# Nanobody substitutions against a valyl-tRNA synthetase modifier

Target, the Straboviridae valyl-tRNA synthetase modifier or one domain of it: MKYLIALLFVPMISIGTPMEDAINAAKYFCKEDKECIDILAIELDSSYYEGTKDSKNKNKYAALKKKETSLEDLCEKAPDSGICETYKLALMERYIAGITR

Starting nanobody, numbered sequentially along the chain: QVQLQESGGGSVQAGGSLKLSCAASGRTSNIRAMGWFRQAPGQDREFVATILWNGYIKYADSVKGRFTISRDNAKNTGYLQMNSLKPEDTAVYYCAASNFPLYFKLEYVYYWGQGTQVTVSS

In silico complex, binder last:
């Protein structure tokens, strides 16, 4: 009986935690490199957290524009612009997930 | 654009110490990583040390325990304290920076300094 109760409480919450989502996004860039994943997941999750801090902002469009502008030169001199632009999109996606929570 | 200016290179006897500095100027707000590579004659450029925006630090195995990387965020300047220097440490040392946090991989380095010579005599 108590094992069934514990199972019922767990599945509703465990899907897509913010850190799990950040780790999964980092794996796209890092493949199996755990150090790479840990480093990128921290920045990606920070972007989510920043979005949650802005979720009560009445002007979410202005907040989104500000975040986009803060990243506008992220890839200016990137040796591989495709990888950098994909990472920029991942940062924006995490921010959007946070602000829409 | 980011410009990197190294200083502090020179010649020392084995066992000696040097402190390298790297001042960053220009559009520095997106820099995620600063650090150092080195290149000895006839060798490929190799990773030495990095410090990330969140304080994460990584060293090459060959320098762990002897070199210390640090930064001063107010001055946009990174430092490499090099202690217990060996003749094998002789190289041109390049400051490096990136807007991508994995810059300890050469293909992710955005900006290079001009290099500063470090020479360690026996």
């Amino acid at each position: 009986m108590k094992y069934l109760i514990a199972l019922l409480f767990v599945p509703m919450i465990s899907i897509g935690t913010p850190m799990e989502d950040a780790i999964n996004a980092a794996k796209y860039f890092c493949k199996e490199d755990k150090e790479c994943i840990d480093i990128l997941a921290i920045e990606l999750d920070s972007s989510y957290y920043e979005g949650t801090k802005d979720s009560k902002n009445k002007n979410k469009y202005a907040a989104l524009k500000k975040k986009e502008t803060s990243l506008e030169d992220l890839c200016e001199k990137a040796p591989d612009s495709g990888i950098c632009e994909t990472y920029k999109l991942a940062l924006m996606e995490r921010y959007i997930a946070g602000i829409t929570r | 654009q980011v410009q990197l200016q190294e200083s502090g290179g020179g010649s020392v006897q084995a066992g000696g110490s040097l402190k390298l500095s790297c001042a960053a100027s220009g559009r520095t707000s997106n820099i995620r990583a600063m650090g150092w590579f080195r290149q000895a004659p006839g060798q490929d450029r190799e990773f030495v040390a990095t410090i990330l925006w969140n304080g994460y630090i990584k060293y090459a195995d060959s320098v762990k325990g002897r070199f210390t990387i640090s930064r001063d965020n107010a001055k946009n300047t990174g430092y490499l304290q090099m202690n217990s220097l060996k003749p094998e440490d002789t190289a041109v040392y390049y400051c490096a920076a990136s807007n991508f946090p994995l810059y300890f991989k050469l293909e992710y380095v955005y900006y290079w300094g001009q290099g500063t010579q470090v020479t360690v005599s026996s």

All structures and binding outcomes here are computed predictions, not measurements.

## Candidate 1: Tyr110 to Phe

The binder's Tyr110, in CDR3, rests against the target loop of Lys77, Ala78 and Pro79. With Phe here, predicted engagement of the target intensifies, and this candidate replaces the starting design as the reference. Phe keeps the loop contacts and adds target Cys84, although binder Arg27 loses its salt bridge to target Glu72 and binder Tyr56 its packing against target Glu35. Removing the hydroxyl probably suits this largely nonpolar patch.

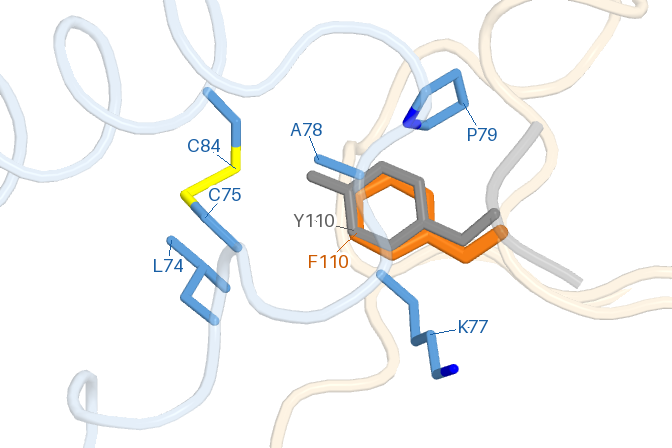
Tyr110 to Phe, with the old side chain gray, the new one orange, and target residues including Lys77, Ala78, Pro79 and Cys84 blue. These views use one predicted model apiece and draw its polar contacts as dashes; the discussion ignores those that don't recur across predictions.

## Candidate 2: Pro101 to Trp

Pro101 of the binder's CDR3 sits against target Leu40 and Tyr87, both in helices. The predicted effect of Trp is unfavorable for binding, so Pro stays. The variant cannot be placed reliably on the target. The large ring may crowd the site, or the loop may need proline's rigidity.

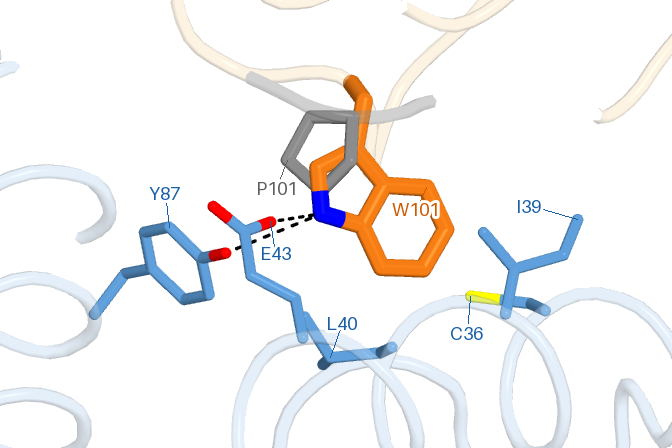
Pro101 to Trp, near target Ile39, Leu40, Glu43 and Tyr87.

## Candidate 3: Phe100 to Arg

The binder's Phe100, also in CDR3, leans on target Tyr87. For the Arg variant, predicted affinity declines sharply, and the reference stands. No dependable binding geometry emerges. A likely cost is exchanging an aromatic ring for a charge in mostly hydrophobic surroundings.

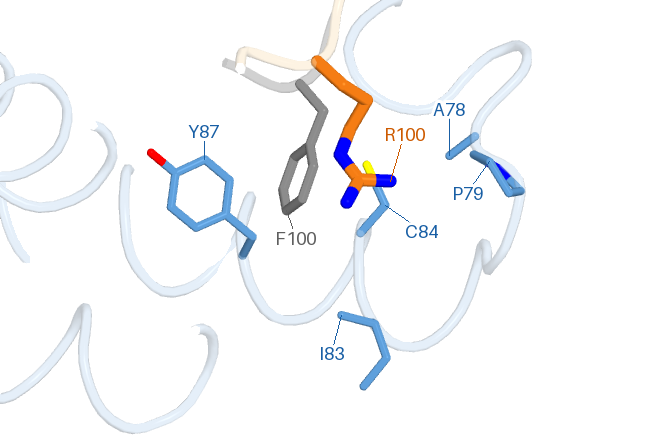
Phe100 to Arg, near target Ile83, Cys84 and Tyr87.

## Candidate 4: Phe110 to Leu

The binder's Phe110 covers target Lys77, Ala78, Pro79 and Cys84. Against the reference, Leu likely loses on binding and is dropped. The modelled complex is too uncertain to assign contacts. Leu is also hydrophobic, which suggests that the size or flat face of the ring matters.

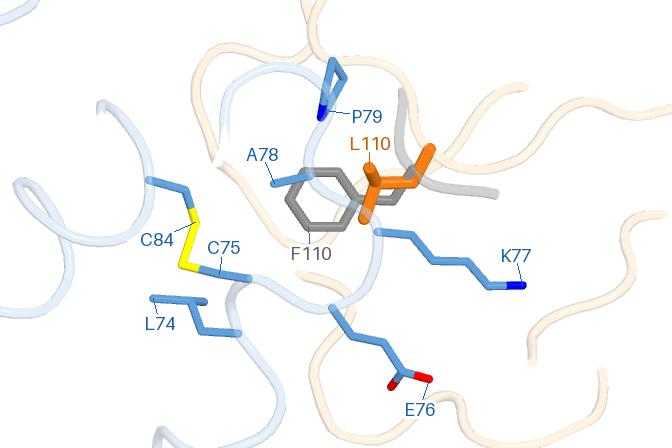
Phe110 to Leu, beside target Lys77, Ala78, Pro79 and Cys84.

## Candidate 5: Pro101 to Arg

Here Arg replaces the binder proline that meets target Leu40 and Tyr87. The variant's predicted grip is much looser than before, and Pro is retained. Its position on the target is unresolved. Arg, like Trp, adds bulk and frees the backbone, and its charge may be a further burden beside target Leu40.

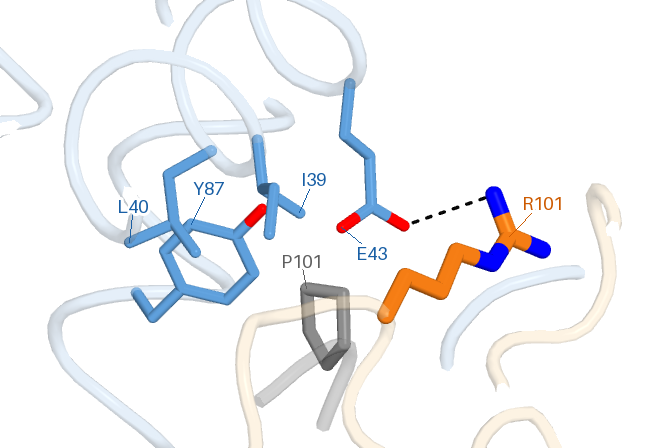
Pro101 to Arg, near target Ile39, Leu40, Glu43 and Tyr87.

## Candidate 6: Pro101 to Lys and Phe110 to Met

Binder Pro101 touches target Leu40 and Tyr87, while binder Phe110 lies along target Lys77 to Pro79 and Cys84. With both substitutions, the binder likely ranks far below the reference, and neither is kept. There is no trustworthy model of the complex. Each swaps a ring for a flexible chain, echoing earlier losses at these positions, but their effects cannot be separated.

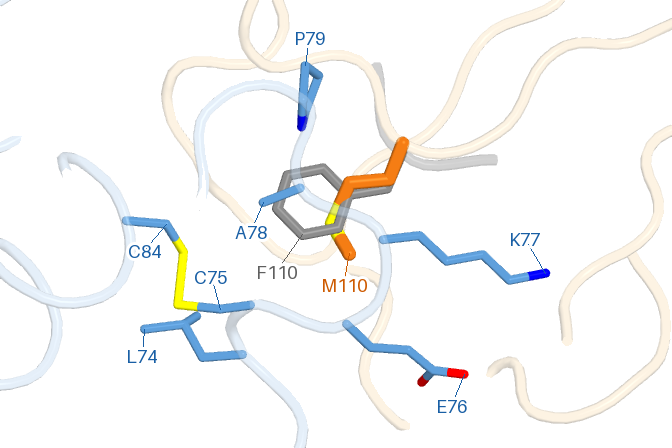
Phe110 to Met, beside target Lys77, Ala78, Pro79 and Cys84.

## Candidate 7: Phe104 to His

In the reference, Phe104 of the binder's CDR3 only grazes target Ile39. With His, predicted engagement persists essentially unchanged, so Phe remains. His brushes target Asp33, and the neighboring binder Tyr103 gains a hydrogen bond to target Glu35. Phe probably contributes little here, making a smaller, polar ring tolerable.

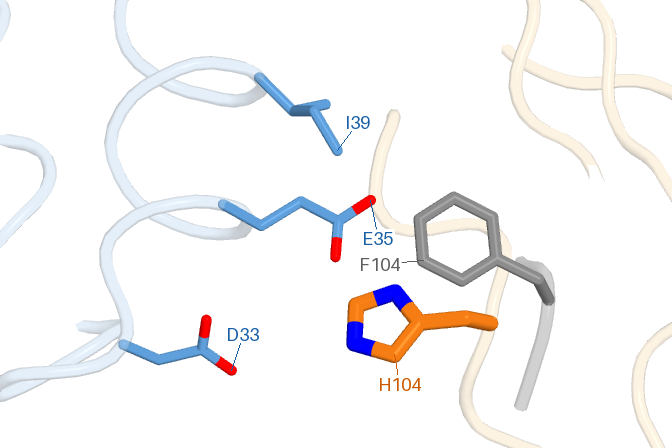
Phe104 to His, near target Asp33, Glu35 and Ile39.

## Candidate 8: Leu102 to Arg

Leu102 in the binder's CDR3 nestles against Cys36, Ile39 and Leu40 of a target helix. Arg is predicted to be unfavorable for binding and is set aside. The variant yields no convincing placement. This nonpolar patch probably cannot repay the cost of stripping water from a charged group.

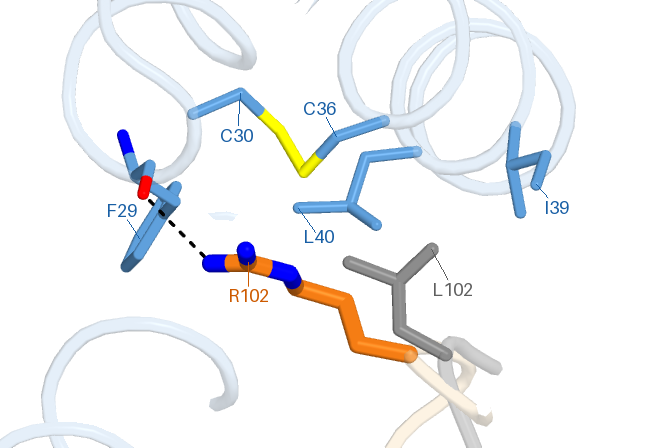
Leu102 to Arg, among target Phe29, Cys36, Ile39 and Leu40.

## Candidate 9: Phe104 to Trp

Trp replaces binder Phe104, which has only a marginal contact with target Ile39. Predicted affinity improves, and this candidate becomes the reference. Trp104 settles firmly against target Ile39, while binder Gln1 loses a hydrogen bond to target Glu76. The larger ring plausibly spans a gap that Phe and His leave open.

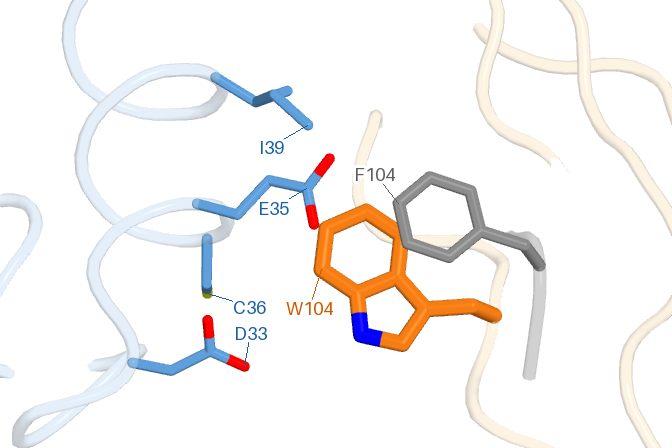
Phe104 to Trp, near target Glu35, Cys36 and Ile39.

## Candidate 10: Trp53 to Tyr and Leu102 to Val

Binder Trp53, in CDR2, lies against target Glu43, and binder Leu102 now touches target Cys36 and Leu40. Against the reference, the pair likely loses on binding and is not carried forward. Tyr53 has no consistent partner, Val102 meets target Cys36 and Ile39 but not Leu40, and binder Trp104 adds target Glu35. Both new side chains are smaller, so either may fall short of a useful contact.

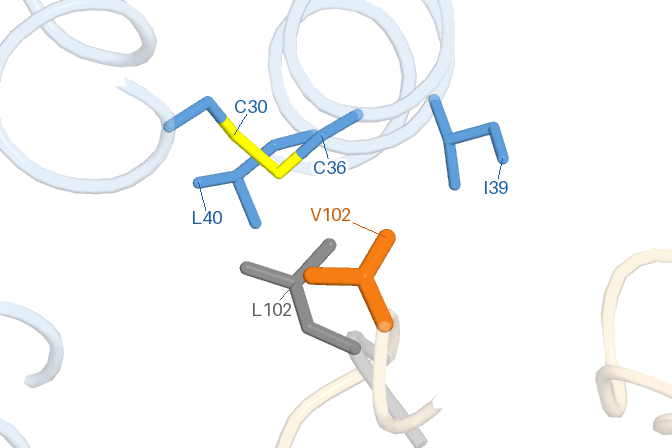
Leu102 to Val, beside target Cys36, Ile39 and Leu40.

## Candidate 11: Tyr56 to Leu and Tyr111 to Arg

The binder's Tyr56, in CDR2, hydrogen-bonds to target Glu35 and rests on target Ile39, while its CDR3 Tyr111 lies against target Lys77. The double variant's predicted grip is far looser than before, and both tyrosines stay. Its binding mode is uncertain. Leu cannot make the hydrogen bond, and Arg may repel target Lys77, but neither explanation is isolated.

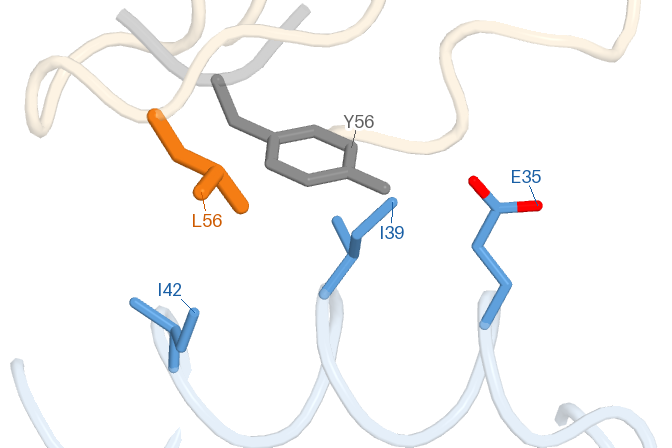
Tyr56 to Leu, near target Glu35, Ile39 and Ile42.

## Candidate 12: Tyr56 to Arg

This candidate changes only binder Tyr56, the partner of target Glu35 and Ile39. With Arg, the binder likely ranks below the reference, which is retained. Arg56 still touches target Ile39 but trades the Glu35 hydrogen bond for a salt bridge to target Asp38. An ion pair, probably exposed to water, seems not to replace the ring and its hydroxyl.

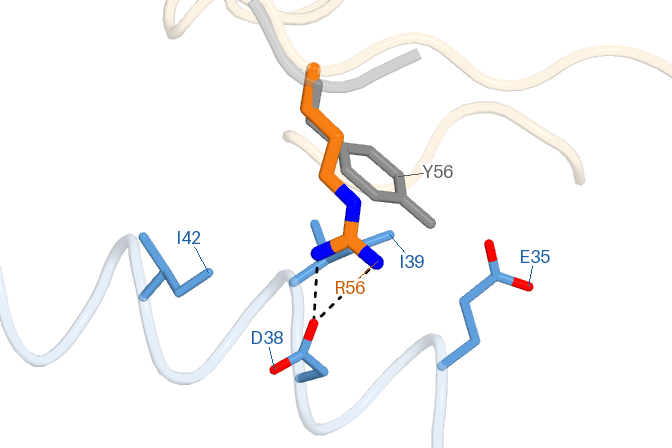
Tyr56 to Arg, near target Glu35, Asp38 and Ile39.

## Candidate 13: Trp53 to Arg and Leu102 to Trp

Binder Trp53 contacts target Glu43, and binder Leu102 contacts target Cys36 and Leu40. With both replaced, predicted engagement intensifies, making this the new reference. Trp102 keeps both partners and extends to target Phe29 and Tyr87, while Arg53 has no stable contact in this model. Binder Asn30 also gains a hydrogen bond to the backbone of target Ser70, and binder Phe100 reaches target Cys84. Fuller hydrophobic packing may help, as may a positive charge near target Glu43, but this pair alone cannot divide the credit.

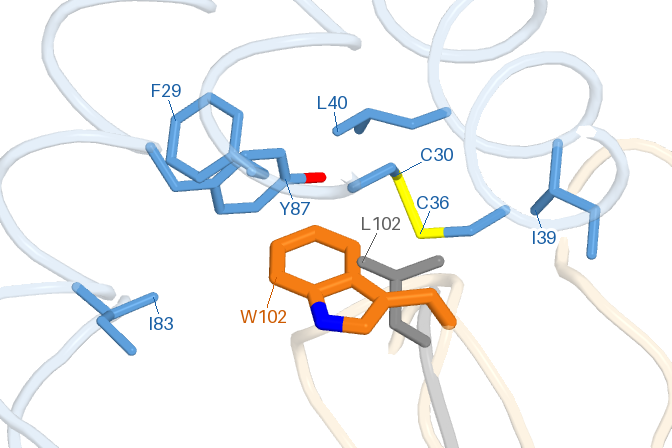
Leu102 to Trp, among target Phe29, Cys36, Leu40 and Tyr87.

## Candidate 14: Asn54 to Thr and Tyr108 to Phe

Binder Asn54, in CDR2, skims target Ile42, and binder Tyr108, in CDR3, skims target Pro79. The combined effect is predicted to be favorable for binding, and both substitutions enter the reference. Thr54 lightly touches target Ile42 and Glu43, and Phe108 remains at the fringe of target Pro79. These faint contacts do not explain the gain or show which substitution supplies it.

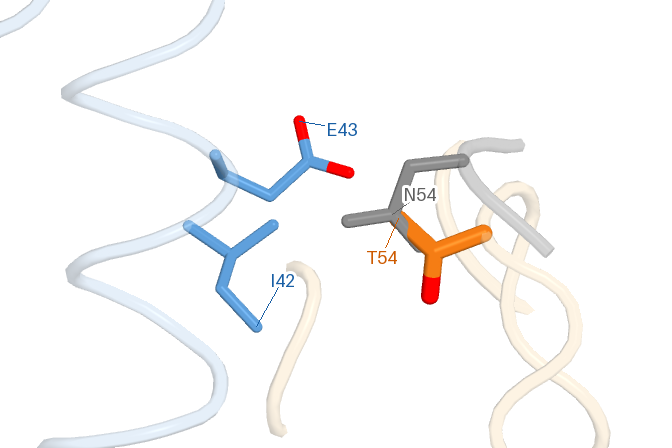
Asn54 to Thr, beside target Ile42 and Glu43.

## Candidate 15: Arg53 to Trp

In the current reference, binder Arg53 forms a salt bridge with target Glu43. When Trp is restored, predicted affinity declines steeply, so Arg stays. Trp53 lies against Glu43 without pairing with its charge. Binder Asn30 loses its bond to the target Ser70 backbone, and binder Trp102 loses target Tyr87. This single substitution shows that Arg53 matters in this background, probably through charge pairing that helps seat the other loops.

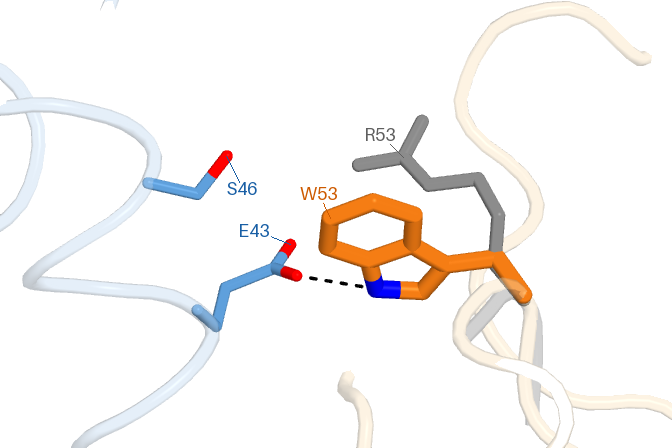
Arg53 to Trp, near target Glu43 and Ser46.

## Candidate 16: Phe110 to Trp

Binder Phe110 now rests along target Lys77, Ala78 and Pro79. Against the reference, Trp likely loses on binding, and Phe is kept. Trp110 adds target Leu74, Cys75 and Cys84, but binder Phe100 loses target Cys84, and binder Trp102 loses target Leu40 and Tyr87. The larger ring seems to gain local contact by displacing the rest of CDR3.

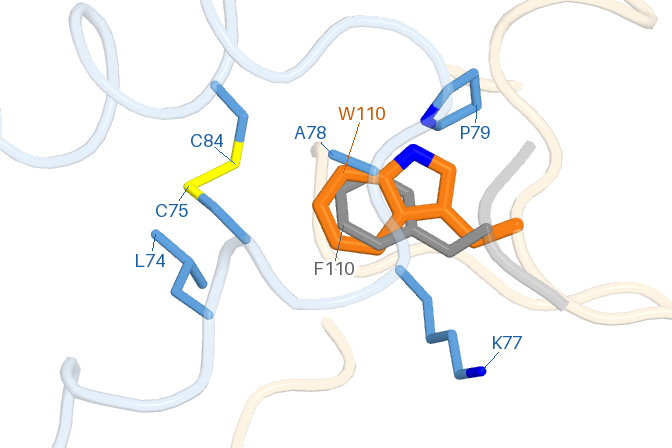
Phe110 to Trp, beside target Leu74, Cys75, Lys77, Ala78, Pro79 and Cys84.

## The final design

The best design is candidate 14: QVQLQESGGGSVQAGGSLKLSCAASGRTSNIRAMGWFRQAPGQDREFVATILRTGYIKYADSVKGRFTISRDNAKNTGYLQMNSLKPEDTAVYYCAASNFPWYWKLEFVFYWGQGTQVTVSS

It carries Trp53 to Arg, Asn54 to Thr, Leu102 to Trp, Phe104 to Trp, Tyr108 to Phe and Tyr110 to Phe. It is predicted to bind far better than the starting nanobody, with moderate confidence in the modelled interface.

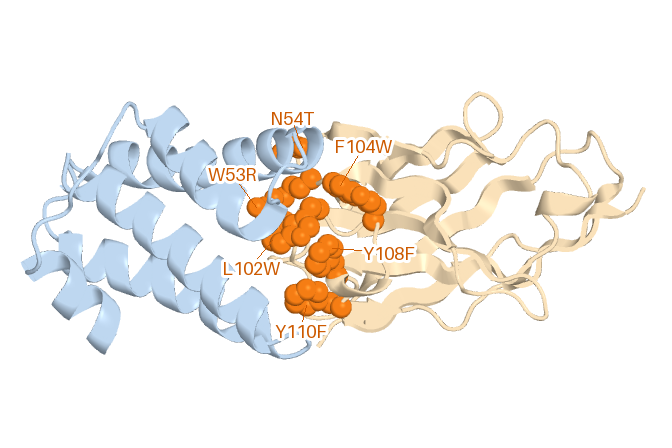
The final complex, with the target pale blue, the binder pale orange and side chains that differ from the start as orange spheres.

## What this target wants from a binder

The predictions favor a hydrophobic CDR3 fitted to the target's helices. Binder Phe100 covers target Ile83, Cys84 and Tyr87, and compact Pro101 meets target Leu40, Glu43 and Tyr87. Trp suits binder position 104, against target Ile39. It also fits position 102, against target Cys36, Leu40 and Tyr87, though that substitution is never tested alone. At binder position 110, beside the target's Lys77 to Pro79 loop, Phe is preferred to Tyr, Leu and Trp.

Around this core, the predictions favor specific partners for the target's acidic residues, notably binder Arg53 for Glu43 and binder Tyr56 for Glu35. The final model also pairs binder Arg27, Arg32 and Lys58 with target Asp73, Glu43 and Glu35, respectively, and binder Asn30 and Asn99 bond to the target backbone at Ser70 and Leu74. None of these last five binder positions is varied.

The predictions argue against positive charge at binder positions 100 to 102, replacing Pro101 with a large residue, and giving up Tyr56 for a salt bridge. Added bulk is favored where it fills a gap without pulling the neighboring side chains off the target.